The starting design was a 65-residue minibinder that laid two helices against its target, a winged helix-turn-helix transcriptional regulator from Paenibacillus.

Target sequence: MNQPNESELPCYPAIVAAIEVISGKWSYSVISQLCQGAQRFNQLHRSLTGISIQSLTDTLRHLEQRGIVIRKVFPTVPVTVEYALTESGMAYSEVLVQMRDWGVKWGVQSPDNGTNSTVGVP

Starting binder sequence: PKLPPEQRREFLELARRTYANFNDDDDEEEEDEFRRLGKMILLFMLRAFGRFFGFDDETIARALA

Predicted complex (target, then binder):
């Protein structure tokens, strides 16, 4: 029987939670769209070419459950429903932007220093 | 820092399951740039945190293959 060294690594659950935010096929795409501002369901559906209504619904629920997205209901006639990033979602989107920007500058092609390996770049 | 044995196993299972999600469903020759970028970012995170947790690159690459 192995006892863990002192304790489980305390940052592990937080890191896993962060990874799971974008583990869905469409999670990154939805977050990227909502960075531009709150949107209605049909706006998101039109913006995300090829996504089915069911996939968008599932993705929004996934992001809602993780505190990244909030569904806002406004008492207009007819009722208006919008989806927006929460404060946590905006913070997470900043991480995604930095990763993308790094990849564009450094990860798409080899630096002029002669390395031709850019692991993880499609 | 190294993960305890249970967390190591859980991380590798997360990596394998996540990769399968992107390749298993209606796998098309999709050219959707945003879905491709999302997959790239996710795989990058799994590799980066794998190194941080003490996995060698080959172990992570096997889980992502």
């Amino acid at each position: 029987m192995n006892q863990p060294n002192e304790s489980e690594l305390p940052c592990y659950p937080a890191i896993v939670a962060a990874i799971e935010v974008i583990s869905g096929k469409w999670s990154y795409s939805v977050i990227s769209q909502l960075c531009q501002g709150a949107q209605r369901f049909n706006q998101l559906h039109r913006s995300l070419t090829g996504i089915s209504i069911q996939s968008l619904t599932d993705t929004l629920r996934h992001l809602e459950q993780r505190g990244i997205v909030i569904r806002k209901v406004f008492p207009t006639v007819p009722v208006t429903v919008e989806y927006a990033l929460t404060e946590s979602g905006m913070a997470y989107s900043e991480v995604l932007v930095q990763m993308r920007d790094w990849g564009v500058k450094w990860g798409v092609q080899s630096p002029d220093n002669g390395t031709n390996s850019t692991v993880g770049v499609p | 820092p190294k993960l305890p044995p249970e967390q190591r196993r859980e991380f590798l299972e997360l990596a394998r399951r996540t990769y399968a999600n992107f390749n298993d469903d209606d796998d098309e020759e999709e050219e959707d740039e945003f879905r491709r970028l999302g997959k790239m970012i996710l795989l990058f995170m799994l590799r980066a945190f794998g190194r941080f947790f003490g996995f060698d690159d080959e172990t992570i690459a096997r889980a992502l293959a």

The binder's N-terminal loop and first helix ran from the target's Glu8, Leu9 and Tyr12, past Val16, to a short loop at Gly24 and Lys25. Its second helix covered a largely hydrophobic surface that included the target's Ile15, Ile19, Ile22, Tyr28, Leu96 and Met99. All structures and binding effects here were computed, and none was measured. Each step altered the best design so far, called the parent.

The first step changed arginine 35 to valine, in the binder's second helix, and was predicted to improve binding. The arginine had rested against the target's Lys25 and Trp26, bringing two positive charges close together. Valine kept both contacts, and the model added a backbone hydrogen bond to the target's Ser29. Relief of charge repulsion was the likely benefit. Val35 was carried forward.

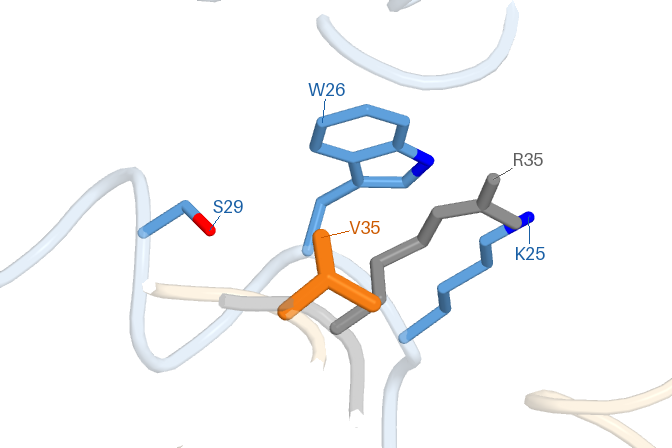
Arginine 35 to valine beside the target's Lys25, Trp26 and Ser29, with the old side chain gray, the new one orange and target residues blue. Here and below, any dashes link polar atoms that lie close in one sampled model; the text goes by what most predictions agree on, which may be fewer bonds.

Changing leucine 37 to alanine, in the same helix, left predicted binding about the same. Both residues touched the target's Tyr28, so the extra bulk of leucine apparently added little. The parent kept Leu37.

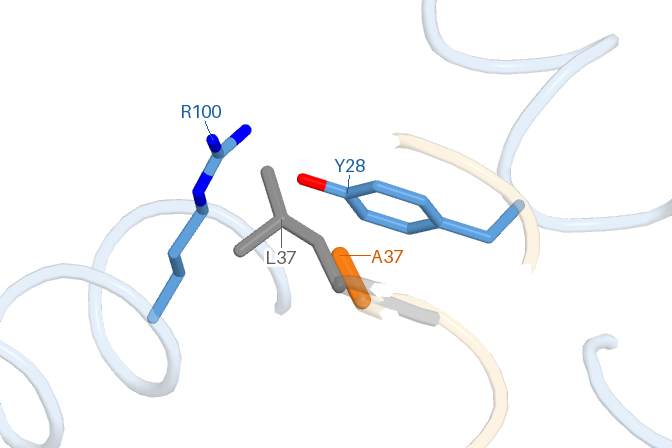
Leucine 37 to alanine, with the target's Tyr28 and Arg100.

With phenylalanine 11 to threonine, in the first helix, predicted binding was far weaker. The phenylalanine had lain against the target's Tyr12, whereas the mutant could not be placed on the target with confidence. A small, polar side chain probably could not replace the broad nonpolar face of the ring, and the mutation was dropped.

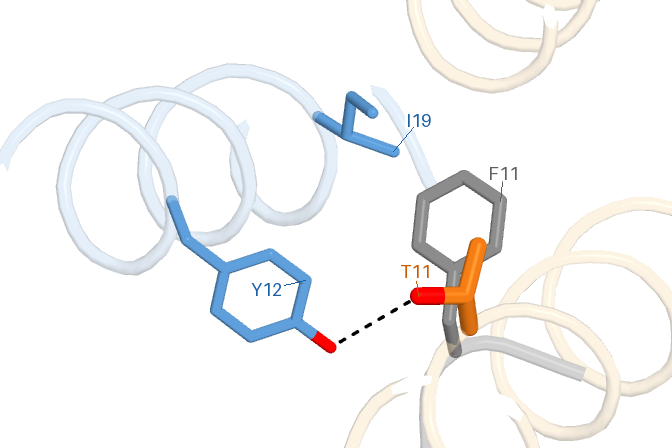
Phenylalanine 11 to threonine, with the target's Tyr12 and Ile19.

The next step, phenylalanine 22 to tyrosine, was favored by the calculation. This first-helix ring sat against the target's Gly24 and Lys25. Tyrosine preserved that packing and added hydrogen bonds to the backbone of the target's Ile22 and Gly24. Where a helix gives way to a loop, backbone groups often lack partners, which may explain why a hydroxyl suited this spot. Elsewhere, the binder's Ile41 picked up a contact with Leu96, and its Phe34 lost one with Ser32. Tyr22 joined the parent.

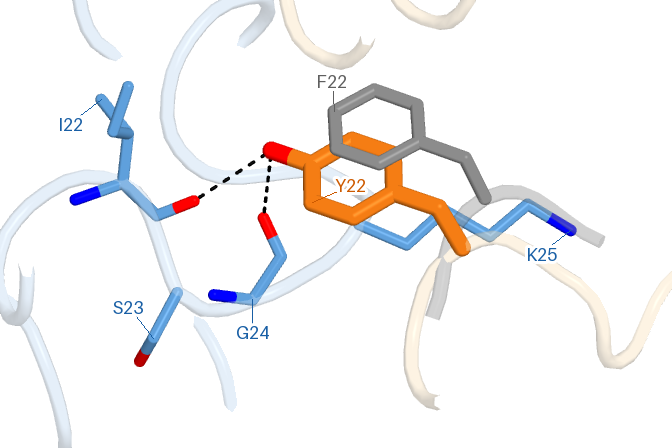
Phenylalanine 22 to tyrosine, with the target's Ile22, Ser23, Gly24 and Lys25.

Proline 4 to threonine, in the N-terminal loop, was predicted to impair binding. Proline had only grazed the target's Glu8, and threonine made no lasting contact, although the binder's Glu10 gained a hydrogen bond to Tyr12. These small shifts did not readily explain the result; proline's rigidity may have helped hold the loop in shape. It was retained.

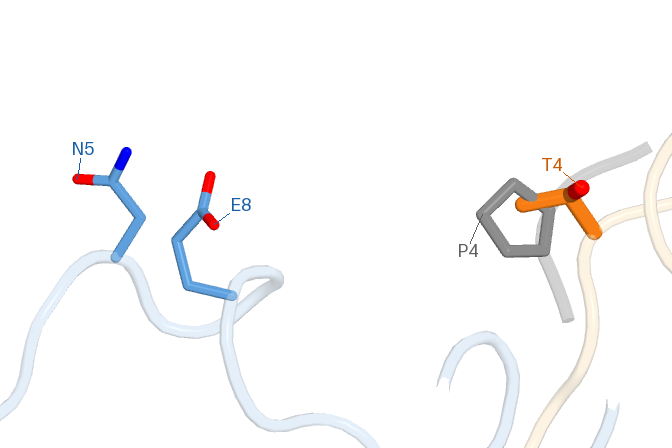
Proline 4 to threonine, with the target's Asn5 and Glu8.

Next door, leucine 3 to glutamine gave a design predicted to bind far worse. Leucine had packed against the target's Tyr12, but glutamine merely brushed Leu9, and the binder's Phe11 lost its packing on Tyr12 as well. This suggested that Leu3 and Phe11 worked as a hydrophobic cluster around the tyrosine, which a polar amide disrupted. Leu3 stayed.

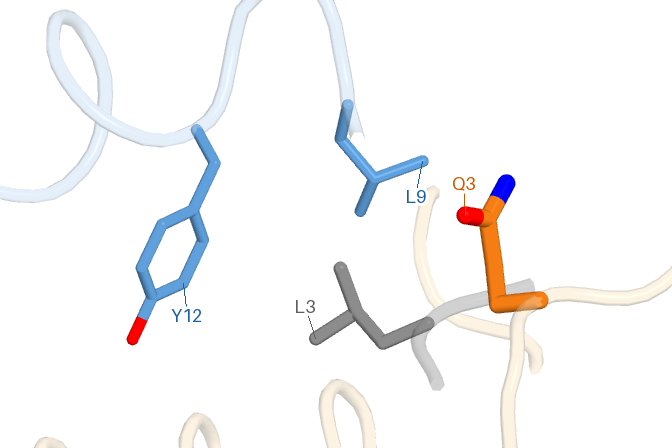
Leucine 3 to glutamine, with the target's Leu9 and Tyr12.

Arginine 17 to aspartate, in the first helix, weakened predicted binding. The arginine had formed a salt bridge with the target's Glu20, while aspartate found no stable partner. Shorter and negatively charged, it presumably gave up an attraction and risked a repulsion. The parent was unchanged.

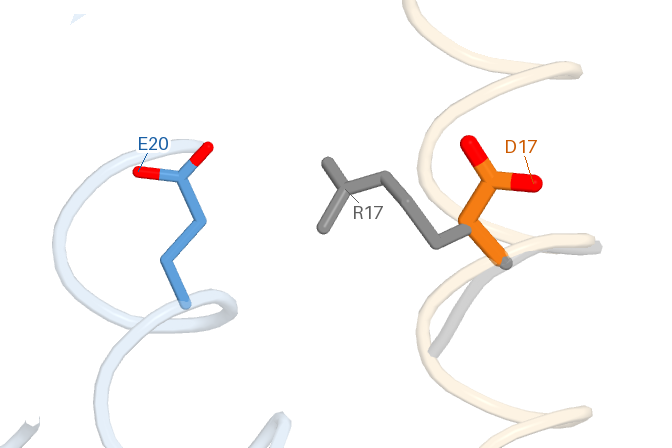
Arginine 17 to aspartate, with the target's Glu20.

The following step combined leucine 14 to glutamine with leucine 37 to alanine, and the calculation strongly disfavored the pair. Leu14, in the first helix, had covered the target's Val16, Ile19 and Glu20. Glutamine still touched the first two and formed hydrogen bonds to Glu20 and the Val16 backbone. Ala37 kept its contact with Tyr28, while the binder's Phe34 reached Ser32 and its Val35 regained a backbone bond to Ser29.

Because Ala37 alone had made little difference in an earlier parent, Gln14 was the likelier cause. New hydrogen bonds need not repay the cost of stripping water from an amide beside nonpolar side chains. Neither mutation was kept.

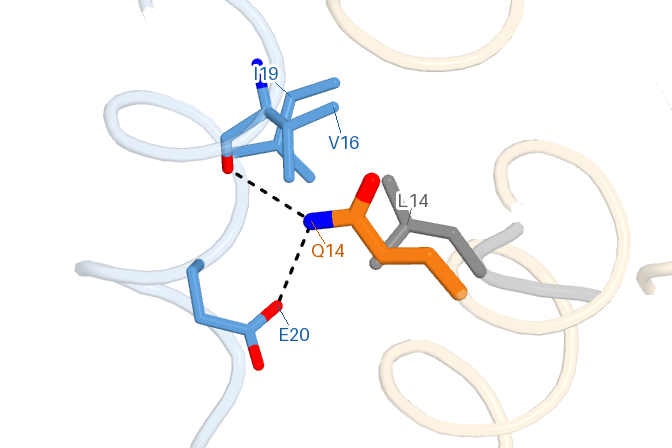
Leucine 14 to glutamine, with the target's Val16, Ile19 and Glu20.

Aspartate 32 to glutamate, in the loop between the binder's helices, had no clear effect on predicted binding. Aspartate had touched the target's Trp26, and the longer glutamate held no consistent contact. That contact therefore seemed dispensable, though the parent kept Asp32.

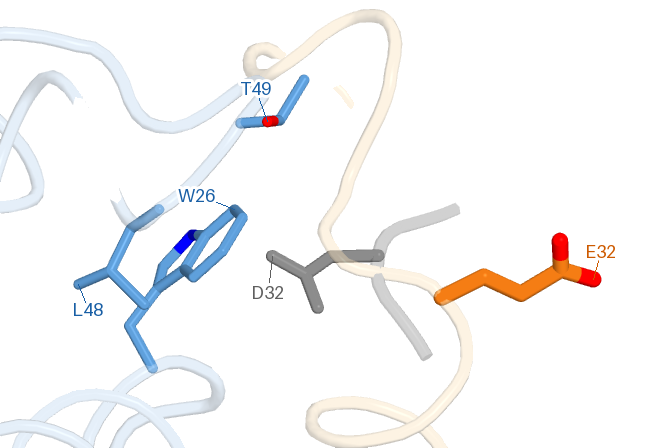
Aspartate 32 to glutamate, with the target's Trp26, Leu48 and Thr49.

After glutamine 7 to valine, in the first helix, the design was predicted to bind worse. Glutamine had spanned the target's Glu8 and Tyr12. Valine reached only Tyr12, and the backbone hydrogen bond between the binder's Phe11 and that tyrosine disappeared. A short, branched side chain may have unsettled the local fit despite being more hydrophobic. Gln7 remained.

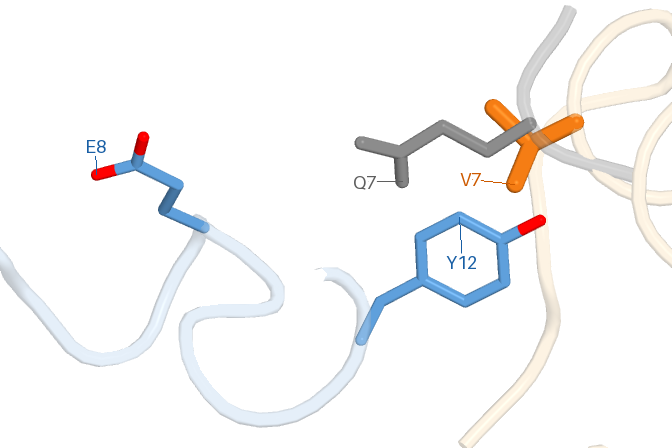
Glutamine 7 to valine, with the target's Glu8 and Tyr12.

Aspartate 32 to glutamate was then paired with phenylalanine 53 to tyrosine, and predicted binding was weaker. This time Glu32 touched the target's Trp26 and hydrogen-bonded to Ser29. Tyr53, in the second helix, met the target's Tyr12 and Ile15 just as phenylalanine had. Since Glu32 alone had been neutral in this parent, the loss pointed to Tyr53. Unlike the hydroxyl at position 22, this one gained no hydrogen bond to the target and may have been costly in nonpolar surroundings. Both mutations were discarded.

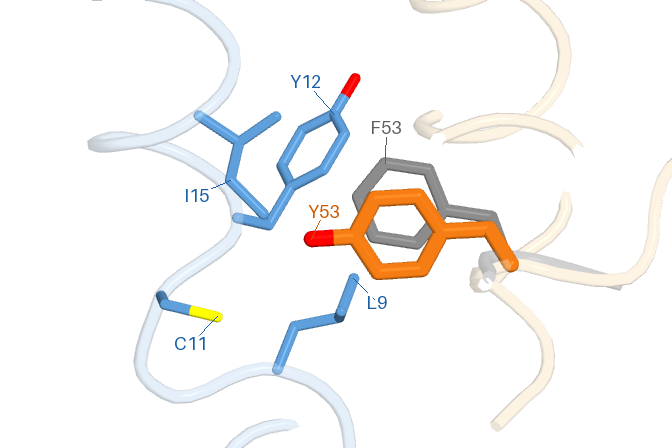
Phenylalanine 53 to tyrosine, with the target's Leu9, Cys11, Tyr12 and Ile15.

Phenylalanine 44 to methionine and arginine 51 to threonine, both in the second helix, were together predicted to improve binding. Phe44 had contacted only the target's Met99, whereas the flexible methionine also reached Trp102 and Gly103. Neither residue at position 51 held a contact with the target. The binder's Leu37 and Ile41 gained contacts with Arg100, while its Asp32 lost Trp26 and its Met45 lost Ala18. Broader packing by Met44 was a plausible explanation, but neither mutation was tried alone, so the credit could not be divided. Both entered the parent.

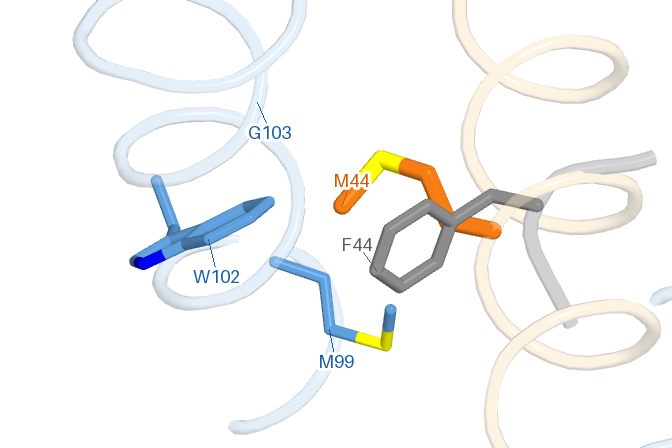
Phenylalanine 44 to methionine, with the target's Met99, Trp102 and Gly103.

Leucine 37 to tryptophan was predicted to bind about as well as the parent. The large ring kept leucine's contacts with the target's Tyr28 and Arg100 and added Val104, and the binder's Asp32 returned to Trp26. With alanine and tryptophan both neutral, this position appeared indifferent to size. Leucine was again retained.

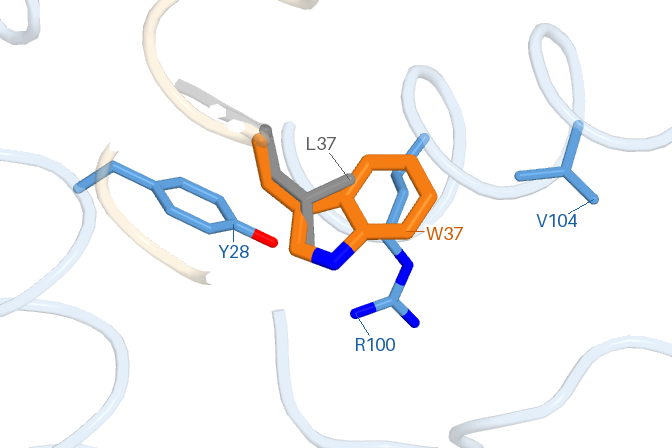
Leucine 37 to tryptophan, with the target's Tyr28, Arg100 and Val104.

Nearby, phenylalanine 34 to tyrosine was neither favored nor disfavored by the calculation. Both rings lay against the target's Tyr28 and Ser29. Tyrosine also touched Ser32 but formed no hydrogen bond with the target, so its hydroxyl seemed to offer little. It was not adopted.

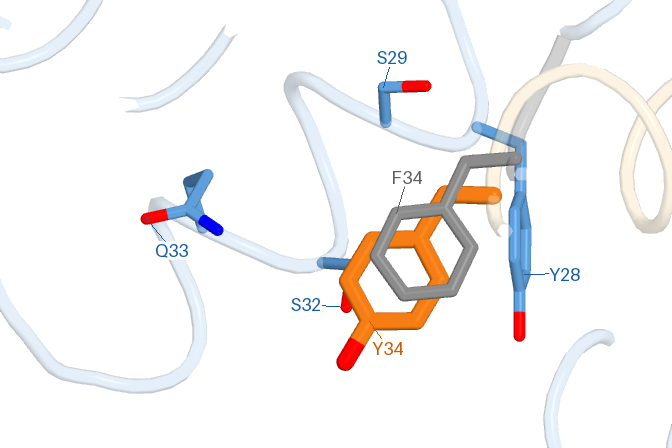
Phenylalanine 34 to tyrosine, with the target's Tyr28, Ser29, Ser32 and Gln33.

When leucine 14 to isoleucine was combined with leucine 42 to serine, predicted binding was stronger. Ile14 stayed on the target's Val16 and Glu20 but no longer reached Ile19; unlike the earlier glutamine, it kept the position nonpolar. In the second helix, Leu42 had packed against the target's Ile22, and serine instead hydrogen-bonded to that residue's backbone. The binder's Glu10 also settled against Tyr12. The serine may have exploited the same helix end as Tyr22, although neither mutation was tested in isolation. Both were carried forward.

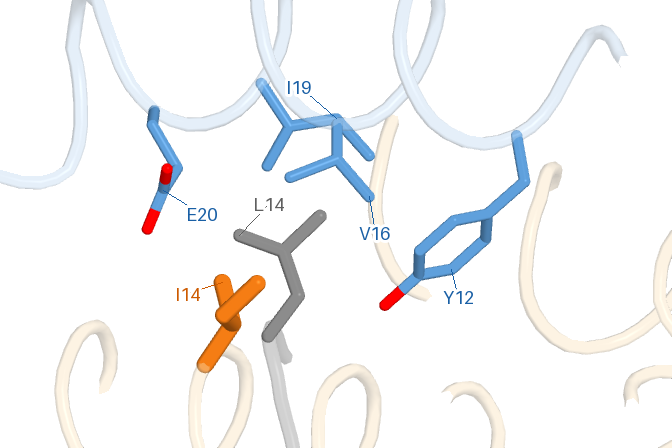
Leucine 14 to isoleucine, with the target's Tyr12, Val16, Ile19 and Glu20.

Methionine 40 to proline, together with methionine 45 to glutamine, was predicted to impair binding severely. In the parent, Met40 lay against the target's Gly103, and Met45 sat among Ile19, Ile22 and Met99. The mutant yielded no reliable model of the complex. Proline could have distorted the second helix, and glutamine would have brought a polar group onto a hydrophobic patch. Either or both might have been responsible, and the parent kept its methionines.

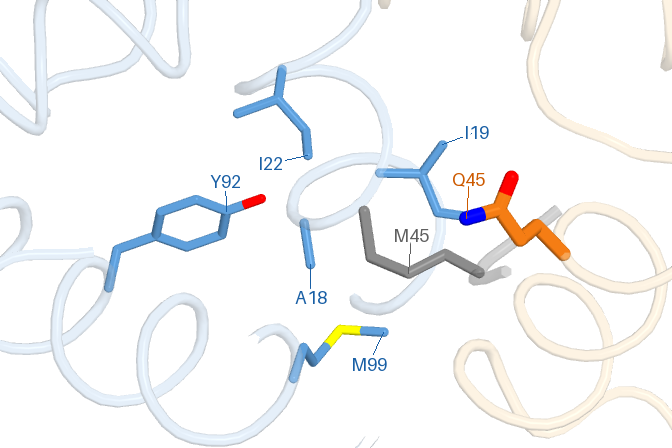
Methionine 45 to glutamine, overlaid on the parent's pose, with the target's Ala18, Ile19, Ile22, Tyr92 and Met99.

The best design overall carried Ile14, Tyr22, Val35, Ser42, Met44 and Thr51. It was predicted to bind far better than the starting design, and its interface was modelled with confidence.

Final binder sequence: PKLPPEQRREFLEIARRTYANYNDDDDEEEEDEFVRLGKMISLMMLRAFGTFFGFDDETIARALA

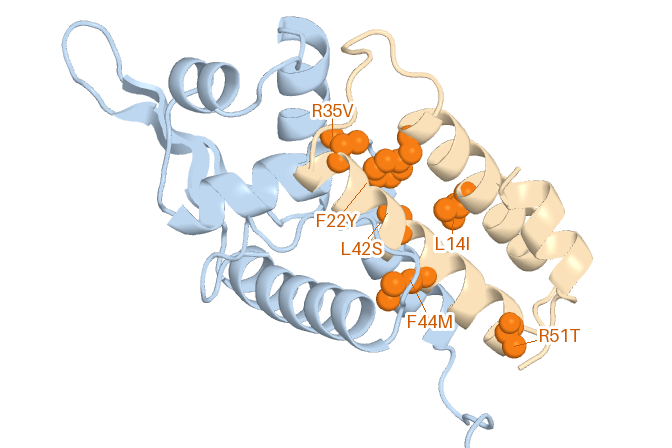
The final complex, with the target pale blue, the binder pale orange and the side chains that differ from the start shown as orange spheres.

For this target, the predictions favored nonpolar cover over two regions. The target's Tyr12 was best enclosed by the binder's Leu3, Phe11 and Phe53, supported by Pro4 and Gln7. The surface running from the target's Ile15 and Val16 through Ile19 and Ile22 to Met99 and Trp102 was covered by hydrophobic side chains at binder positions 14, 41, 44, 45, 46 and 49, though not all of these were varied.

Polar groups were favored where they had suitable partners: Arg17 opposite the target's Glu20, and hydroxyls at binder position 22, and possibly 42, facing the target's backbone at Ile22 and Gly24. An uncharged residue was preferred at position 35, beside the target's Lys25, while positions 32, 34 and 37 tolerated the changes tried. The calculations argued against like charges facing each other, polar replacements at positions 3 and 11 and probably 14 and 53, and, less certainly, a proline within the second helix or a polar residue at position 45.